Biochemist: The target is a DUF952 domain-containing protein from Bacillus: MITKVIIKRNWEIAKVNGEINEASLKEEGFIHCSFLKQALKVAEKHFSHEEDVLLLTIDPSLIKAEIKYELASNGQEYPHVYGVIHIDAIVDVTSLRSR

The starting design is an antibody Fv, numbered sequentially along each chain: VH: EVQLVESGAEVKKPGASVKVSCKASGYNANRFTITWVRQAPGQGLEWMGWISFRNGKTNYAQRLQGRVTMTTDTSTSTAYMELRSLRSDDTAVYYCARLIMFTGEGSTFLFDPWGQGTLVTVSS VL: DIQMTQSPSSLSASVGDRVTITCRASQSIDEQLNWYQQKPGKAPKLLISAYGILRSGVPSRFSGSGSGTDFTLTISSLQPDDFATYYCQQSKRFPATFGQGTKLEIK

Computed backbone of the complex, before any changes:
């Protein structure tokens, strides 16, 4: 399993649409995911101003798009998904922050 | 939404076998990995092993190797744990739980949710 | 195998108290440690997963900290619902191993 940090509002939209489709897919070519180890730091660094932040647990075998494990500037690899993530791939949801 | 429901309590004699069932429900229940944990009365938790619905792979605790068999029926989303050659110290509550494994750097696992537990009493 | 030792074995506390429970691993498990709560006659419930991540529906008064071999579960202001037995579990490798438990009782 890999993970994704997401704001609650965007998860609700993804459930309605049946898929996670983020601006990064158009802008960068992929959706940003994380390993569990990285999740809290990702939430602190990129989601610090958001009130409701969730952690999605994702079964990568249910992702049809290519997944690449690519090195970021901090020297760590991150999972990058080169396409949409169907909500059927989400196997668990937990709250990282609720304000 | 994800639930694990176990079979009812059992009373066995030493030397017998017991087979506990764990029925999984919820989204993608047929892809779960099920782990088994037992708890003797007044004691802590002992991991027994796991089995994958996806491919039938197993991993057994070394202390139970040769006495334990885990199987699945994917058509009913049911996992089974069979313990043979029962002894009085096998008296315990037997729990199933969903095992989630996280891959990559800093890989780890967790058990969530748990079944309600099955009491197995081994007495003469 | 990685052995887990909890302390104390039991603890009496009052509502509103700050409570700490410790867990020690026989070798480094980095941050891969889970905490479970168990009430009498019930299955364990996952409170905190590896890396100190609180599970949904778990009150924010629960927190987990530590790395390497020494770990702490903290309840910042004890509530009546928190009287239970608590188990740590190392989650770095199989076999999965648990601490012996800490029983938290009403004073």
């Amino acid at each position: 399993m890999i993970t994704k940090v997401i704001i609650k509002r965007n998860w609700e939209i993804a459930k309605v649409n049946g898929e996670i489709n983020e601006a990064s897919l158009k802008e960068e070519g992929f959706i940003h995911c994380s390993f569990l180890k990285q999740a809290l730091k990702v939430a602190e660094k990129h989601f610090s101003h958001e009130e409701d932040v969730l952690l999605l647990t994702i079964d990568p075998s249910l992702i049809k798009a290519e997944i690449k494990y690519e090195l970021a500037s901090n020297g760590q690899e991150y999972p990058h998904v080169y396409g949409v993530i169907h909500i059927d791939a989400i196997v668990d949801v937990t709250s990282l922050r609720s304000r | 939404e994800v639930q694990l429901v176990e079979s009812g309590a059992e009373v066995k004699k030493p030397g017998a076998s017991v087979k506990v069932s764990c029925k999984a429900s919820g989204y993608n229940a047929n892809r779960f990995t099920i782990t088994w944990v037992r708890q003797a009365p007044g004691q802590g938790l002992e991991w027994m092993g796991w089995i994958s619905f996806r491919n039938g792979k197993t991993n057994y605790a070394q202390r139970l190797q040769g006495r334990v068999t885990m199987t699945t029926d994917t058509s009913t989303s049911t996992a089974y744990m069979e313990l043979r050659s029962l002894r009085s110290d096998d008296t315990a509550v037997y729990y199933c739980a969903r095992l989630i494994m996280f891959t990559g750097e800093g890989s780890t696992f967790l058990f969530d949710p748990w079944g309600q537990g099955t009491l197995v009493t081994v007495s003469s | 195998d990685i052995q887990m030792t909890q302390s104390p074995s039991s603890l009496s506390a009052s509502v509103g108290d700050r409570v700490t429970i410790t867990c020690r691993a026989s070798q480094s498990i980095d941050e891969q440690l889970n905490w479970y709560q168990q009430k009498p006659g019930k299955a364990p419930k996952l409170l905190i997963s590896a890396y100190g991540i609180l599970r949904s529906g778990v009150p924010s008064r629960f927190s987990g900290s530590g790395s390497g071999t020494d770990f702490t579960l903290t309840i910042s202001s004890l509530q009546p619902d928190d009287f239970a037995t608590y188990y740590c579990q190392q989650s770095k490798r199989f076999p999965a191993t648990f601490g012996q438990g800490t029983k938290l009782e009403i004073k």

How does it sit?

Structural biologist: Heavy-chain CDR3 pairs its backbone with target Met1, lies against the patch around Leu36, and forms salt bridges to Lys37 and Asp92. Heavy-chain CDR1 and CDR2 reach target Asp59, Ser61 and Asp88, while light-chain CDR2 covers Leu36, Leu40 and the strand around Thr94. All these structures and binding effects come from prediction, not from laboratory measurement.

Biochemist: What happens on swapping heavy-chain Arg98 to Tyr? The arginine salt-bridges target Asp92 and hydrogen-bonds to the Val91 backbone.

Structural biologist: That candidate is predicted to bind more weakly. Tyrosine only grazes Val91, and heavy-chain Arg31 also loses its bonds to target Asp59 and Ser61. A neutral ring probably cannot replace a positive charge beside Asp92.

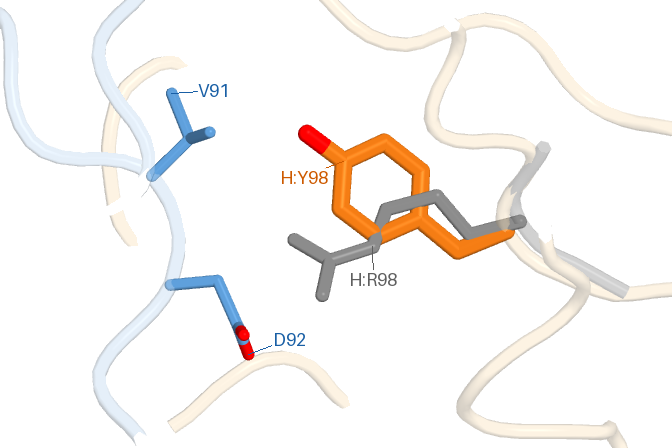
Heavy-chain Arg98 to Tyr near target Val91 and Asp92, with the old side chain gray, the new one orange and target residues blue. Each close-up shows one of several predicted models, with close polar atoms joined by dashes; the text follows the consensus of the predictions, so the two can differ.

Biochemist: Heavy-chain Asn28 hydrogen-bonds to the backbone of target Asp88. What about Asn28 to Lys?

Structural biologist: Predicted binding is essentially unchanged. Lysine rests against Asp88 without that bond, so the bond seems replaceable. We keep asparagine.

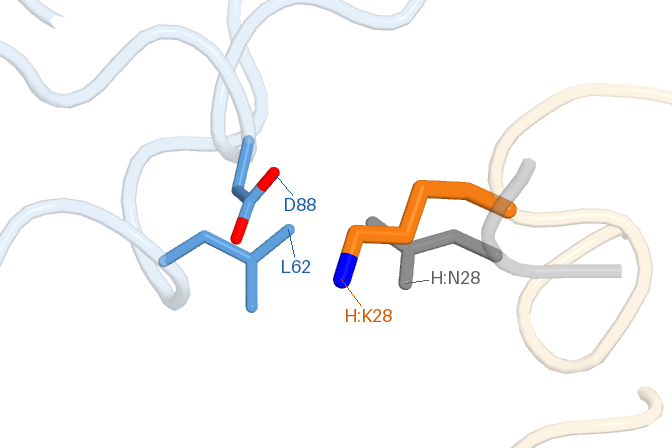
Heavy-chain Asn28 to Lys near target Leu62 and Asp88.

Biochemist: And heavy-chain Met101 to Lys, where the backbone pairs with that of target Met1?

Structural biologist: It is predicted to strengthen binding, and becomes the current lead. The backbone hydrogen bond persists and the lysine side chain finds no partner, so the contacts don't explain the gain.

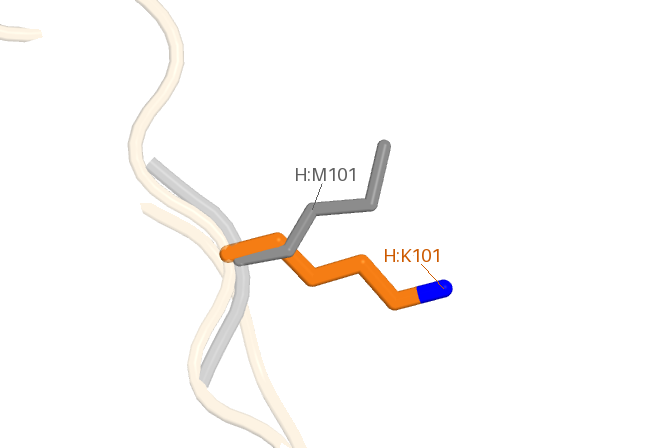
Heavy-chain Met101 to Lys, with no target residue close enough to draw.

Biochemist: Heavy-chain Gly106 only brushes target Lys37. How does Gly106 to Trp fare?

Structural biologist: The swap is computed to be unfavorable. Tryptophan lies against target Phe35, Lys37 and Gln38, but heavy-chain Ile100 and Thr103 lose their contacts with Met1, and heavy-chain Glu105 loses its salt bridge to Lys37. The bulk probably displaces the loop.

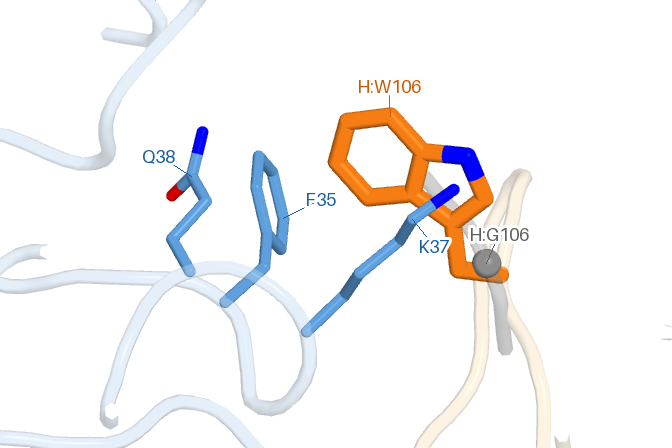
Heavy-chain Gly106 to Trp near target Phe35, Lys37 and Gln38.

Biochemist: Suppose we swap heavy-chain Lys101 to Arg, at that backbone contact with target Met1.

Structural biologist: The prediction is about level with the current lead. Arginine keeps the same backbone bond, which needs no particular side chain. Lysine stays.

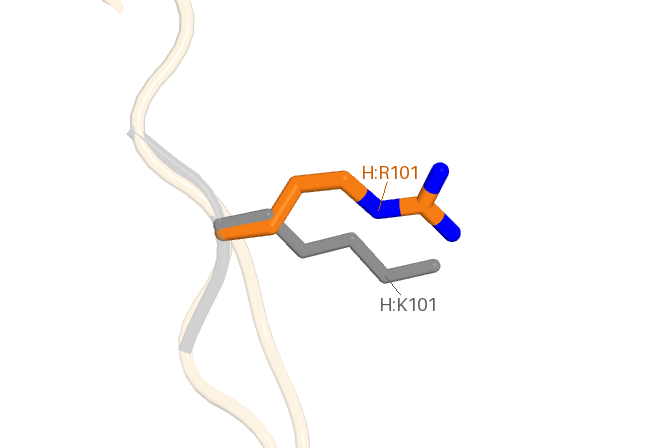
Heavy-chain Lys101 to Arg, with no target residue within drawing range.

Biochemist: What about heavy-chain Arg98 to Leu, at the contact with target Val91 and Asp92?

Structural biologist: This candidate is predicted to bind far worse. Leucine makes no lasting target contact, and heavy-chain Arg31 again loses its salt bridge to Asp59. As with tyrosine, removing the charge seems to unsettle more than one site.

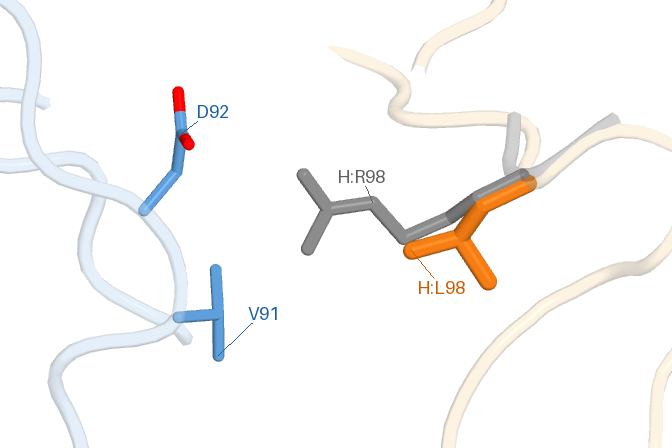
Heavy-chain Arg98 to Leu near target Val91 and Asp92.

Biochemist: Light-chain Ser56 sits against target Thr94 and hydrogen-bonds to it and to the Ser95 backbone. What does Ser56 to Asn do?

Structural biologist: The candidate is predicted to bind more tightly and becomes the current lead. Asparagine still rests on Thr94 but bonds to the backbone of target Val93 and Ser95, while light-chain Arg55 gains a hydrogen bond to Thr94. An amide, both donor and acceptor, plausibly suits this exposed strand.

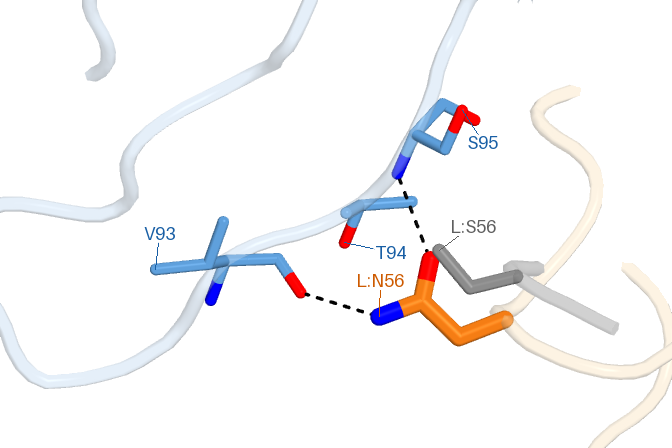
Light-chain Ser56 to Asn beside target Val93, Thr94 and Ser95.

Biochemist: In the current lead, heavy-chain Arg54 hydrogen-bonds to target Ser61. And Arg54 to Lys?

Structural biologist: Binding is predicted to stay much the same. Lysine makes that bond too, so either donor apparently serves. The current lead stands.

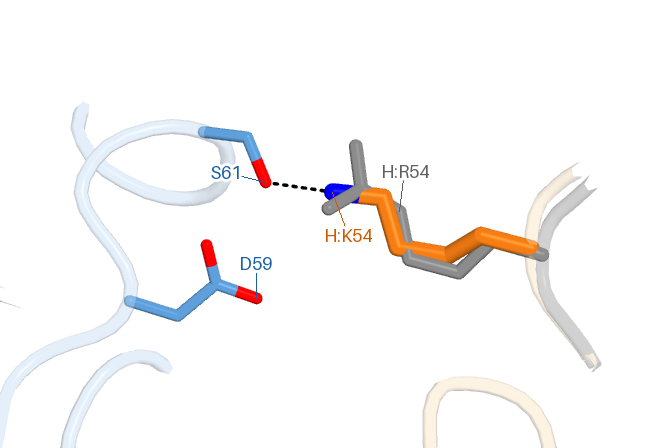
Heavy-chain Arg54 to Lys near target Asp59 and Ser61.

Biochemist: How about heavy-chain Gly104 to Pro? The glycine just skims target Phe35.

Structural biologist: Proline is predicted to weaken binding. It presses against Phe35, and heavy-chain Thr103 gains a hydrogen bond to the Met1 backbone, but heavy-chain Glu105 loses its salt bridge to Lys37. The loop may need glycine's freedom to position that glutamate.

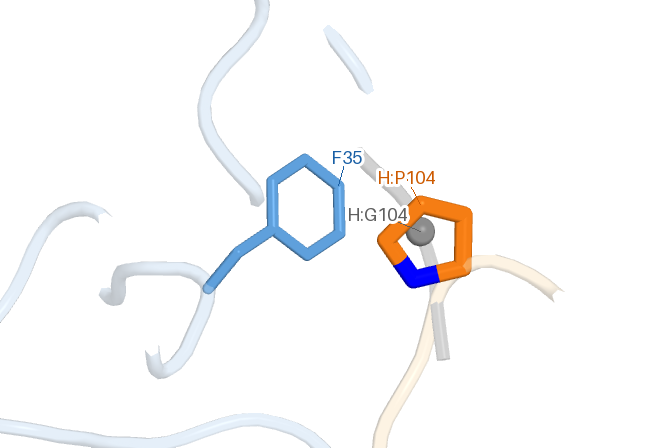
Heavy-chain Gly104 to Pro beside target Phe35.

Biochemist: Take heavy-chain Ile100 to His and Phe102 to Ile, with light-chain Ile53 to Val. The old residues touch, respectively, target Met1; Met1, Thr3, Leu36 and Thr57; and Leu36 and Leu40.

Structural biologist: Together they are computed to be strongly unfavorable. The model cannot place this antibody reliably, so its contacts are unknown. Shrinking or polarizing these side chains may undermine the hydrophobic packing, but no swap can be singled out.

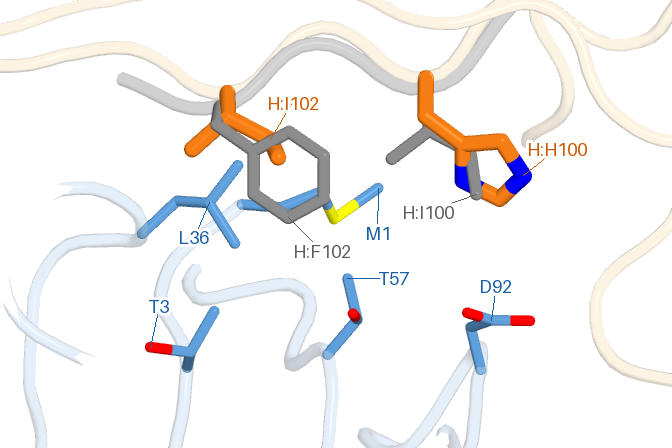
Heavy-chain Phe102 to Ile and Ile100 to His, laid onto the earlier pose near target Met1, Thr3, Leu36, Thr57 and Asp92.

Biochemist: Heavy-chain Arg31 salt-bridges target Asp59, hydrogen-bonds to Ser61 and lies on Leu62. What follows from Arg31 to Lys?

Structural biologist: The candidate is predicted to bind worse. Lysine keeps only the Leu62 contact, although heavy-chain Arg54 picks up Asp59. Charge alone seems insufficient: arginine's broad guanidinium can probably span Asp59 and Ser61 where lysine's amine cannot.

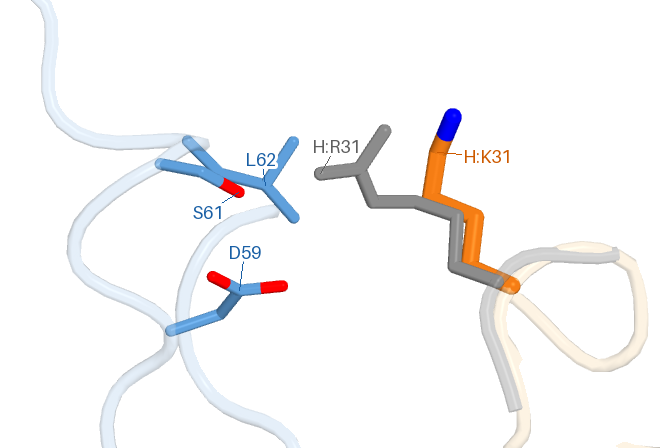
Heavy-chain Arg31 to Lys near target Asp59, Ser61 and Leu62.

Biochemist: Consider heavy-chain Tyr27 to Trp and Gly106 to Arg, plus light-chain Tyr51 to Glu. Tyr27 touches and hydrogen-bonds to target Asp88, Gly106 brushes Lys37, and Tyr51 covers Leu36 and Lys37.

Structural biologist: They are predicted to weaken binding greatly, and no trustworthy pose emerges. Losing the tyrosine hydroxyl near Asp88, crowding the loop or putting a charge against Leu36 could each contribute.

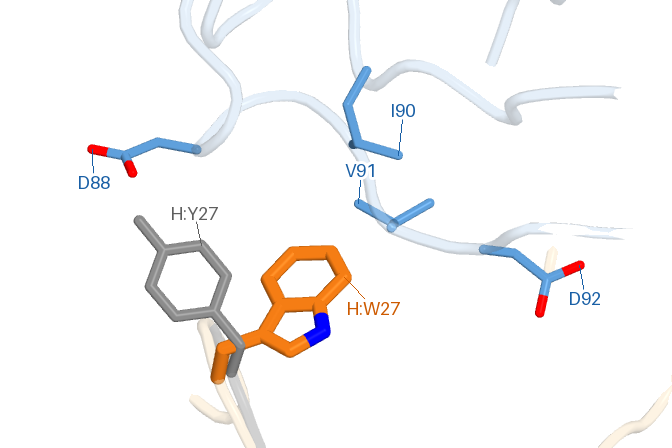
Heavy-chain Tyr27 to Trp, laid onto the earlier pose near target Asp88, Ile90, Val91 and Asp92.

Biochemist: What of heavy-chain Phe53 to Leu, Arg54 to Lys and Phe102 to Tyr? Phe53 has no stable target contact, Arg54 bonds to Ser61, and Phe102 lies on Met1, Thr3, Leu36 and Thr57.

Structural biologist: This candidate is predicted to bind better, and all three swaps enter the current lead. Heavy-chain Leu53 still has no stable contact, Lys54 keeps its bond, and Tyr102 preserves the ring's packing while adding a hydrogen bond to target Thr57. That bond is a plausible cause, since Lys54 alone changed little, but the tyrosine and leucine effects aren't separated.

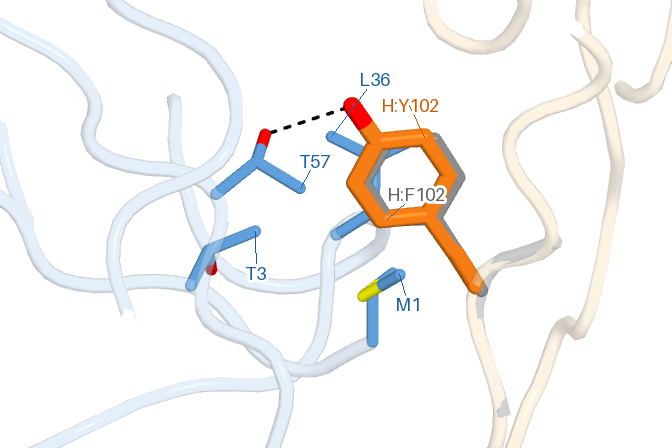
Heavy-chain Phe102 to Tyr among target Met1, Thr3, Leu36 and Thr57.

Biochemist: Then heavy-chain Tyr102 to Arg, in that patch of target Met1, Thr3, Leu36 and Thr57?

Structural biologist: The candidate is predicted to bind much more weakly. Arginine keeps Leu36 and a bond to Thr57, even adding a salt bridge to Asp92, but stops packing against Met1, Thr3 and Thr57. Neighboring contacts shift, and heavy-chain Glu105 loses target Lys37. The new charge pair apparently cannot make up for the ring.

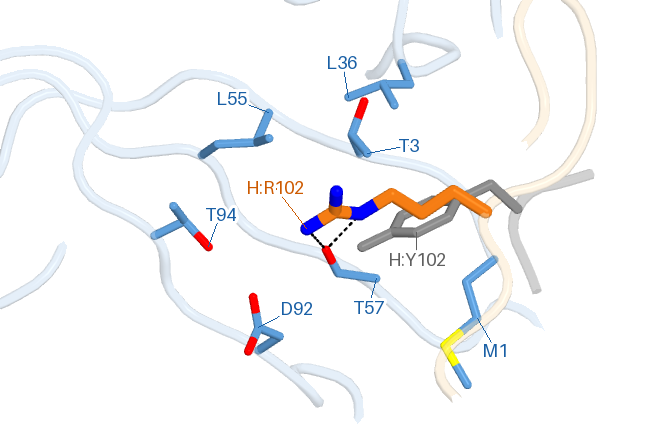
Heavy-chain Tyr102 to Arg near target Met1, Thr3, Leu36, Thr57 and Asp92.

Biochemist: And heavy-chain Lys101 to Tyr, where the backbone meets target Met1?

Structural biologist: No appreciable change is predicted, so lysine stays. The backbone bond survives again. Since neutral tyrosine does about as well, positive charge is an unlikely explanation for lysine's advantage over methionine.

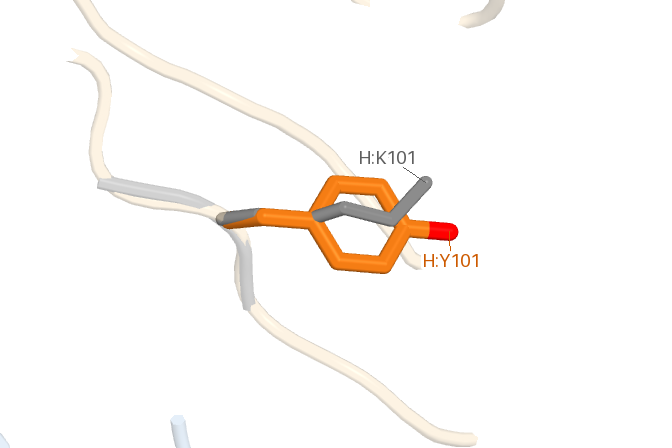
Heavy-chain Lys101 to Tyr, with no target residue near enough to show.

Biochemist: Suppose we combine heavy-chain Tyr102 to Trp with light-chain Arg55 to Phe and Asn56 to Lys. Tyr102 fills the patch by target Thr57, Arg55 salt-bridges Asp92, and Asn56 bonds to the Val93 and Ser95 backbone.

Structural biologist: The combination is computed to be very unfavorable. Tryptophan keeps most contacts, trading target Thr3 for Ile2. Phenylalanine only grazes Asp92 and Thr94, and lysine bonds to Val93 and Thr94 but loses Ser95. Heavy-chain Tyr27 gains contacts around target Asp88. The missing salt bridge is a reasonable suspect, though it isn't isolated.

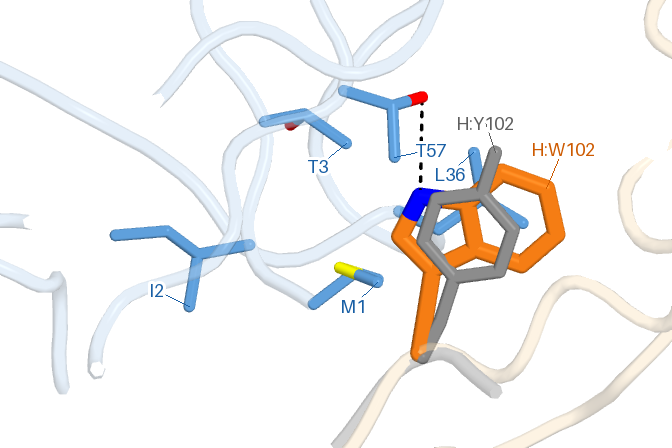
Heavy-chain Tyr102 to Trp near target Met1, Ile2, Thr3, Leu36 and Thr57.

Biochemist: How do heavy-chain Arg31 to Tyr, Lys101 to Ala and Tyr102 to Asn fare? The old residues engage target Asp59, Ser61 and Leu62; the Met1 backbone; and the patch by Thr57.

Structural biologist: That candidate is predicted to bind far worse. Alanine keeps the backbone bond, but tyrosine retains only Leu62 and asparagine only Leu36. Heavy-chain Arg98 and Glu105 also lose their salt bridges. Removing both the guanidinium and the central ring probably loosens the interface, though their shares are unknown.

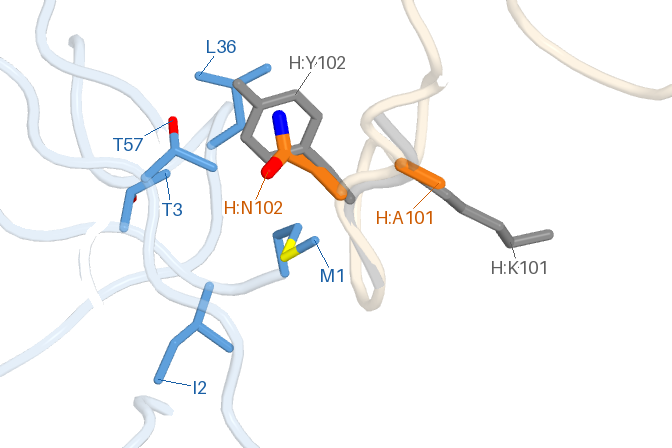
Heavy-chain Tyr102 to Asn and Lys101 to Ala near target Met1, Ile2, Thr3, Leu36 and Thr57.

Biochemist: What about heavy-chain Asn28 to Thr, Thr103 to Val and Gly104 to Lys? Asn28 bonds to the target Asp88 backbone, Thr103 pairs backbones with Met1, and Gly104 skims Phe35.

Structural biologist: They are predicted to weaken binding. Threonine loses the bond to Asp88, valine keeps the backbone pairing, and lysine lies against target Phe35 and Tyr69. Losing glycine's flexibility would fit the proline result, but these swaps can't be disentangled.

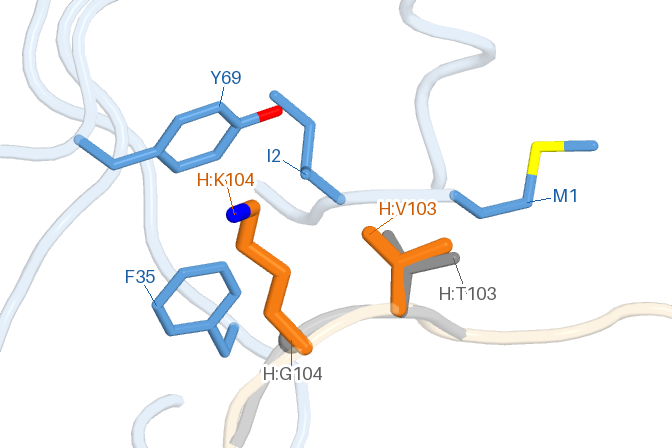
Heavy-chain Thr103 to Val and Gly104 to Lys near target Met1, Ile2, Phe35 and Tyr69.

Biochemist: Which design comes out best overall?

Structural biologist: The one carrying heavy-chain Leu53, Lys54, Lys101 and Tyr102 with light-chain Asn56. It has a confidently modelled interface and is predicted to bind far more tightly than the start: VH: EVQLVESGAEVKKPGASVKVSCKASGYNANRFTITWVRQAPGQGLEWMGWISLKNGKTNYAQRLQGRVTMTTDTSTSTAYMELRSLRSDDTAVYYCARLIKYTGEGSTFLFDPWGQGTLVTVSS VL: DIQMTQSPSSLSASVGDRVTITCRASQSIDEQLNWYQQKPGKAPKLLISAYGILRNGVPSRFSGSGSGTDFTLTISSLQPDDFATYYCQQSKRFPATFGQGTKLEIK

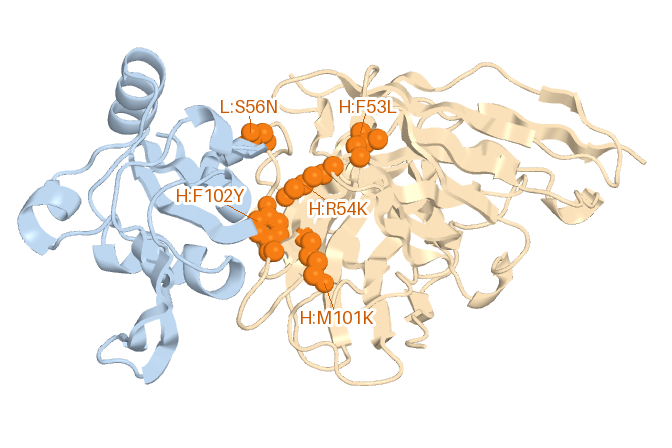
The final complex, with the target pale blue, the binder pale orange and side chains differing from the start as orange spheres.

Biochemist: So what does this target want from a binder?

Structural biologist: The predictions favor an aromatic ring at heavy-chain 102, against target Met1, Thr3, Leu36 and Thr57, with tyrosine in the best design. They favor arginine at heavy-chain 98 for target Asp92 and at heavy-chain 31 for Asp59 and Ser61, and asparagine at light-chain 56 for the Val93 and Ser95 backbone.

Heavy-chain Tyr27 and Ile100 and light-chain Tyr51, Ile53 and Arg55 look worth keeping, though they change only in combinations. Heavy-chain 28 accepts asparagine or lysine, 54 takes arginine or lysine, and 101, which contacts through its backbone, takes lysine, arginine or tyrosine.

The predictions discourage neutral replacements for heavy-chain Arg98, even lysine for Arg31, and giving up the ring at 102. They also argue against stiffening or enlarging heavy-chain Gly104 and Gly106, where extra contact can cost heavy-chain Glu105 its salt bridge to target Lys37.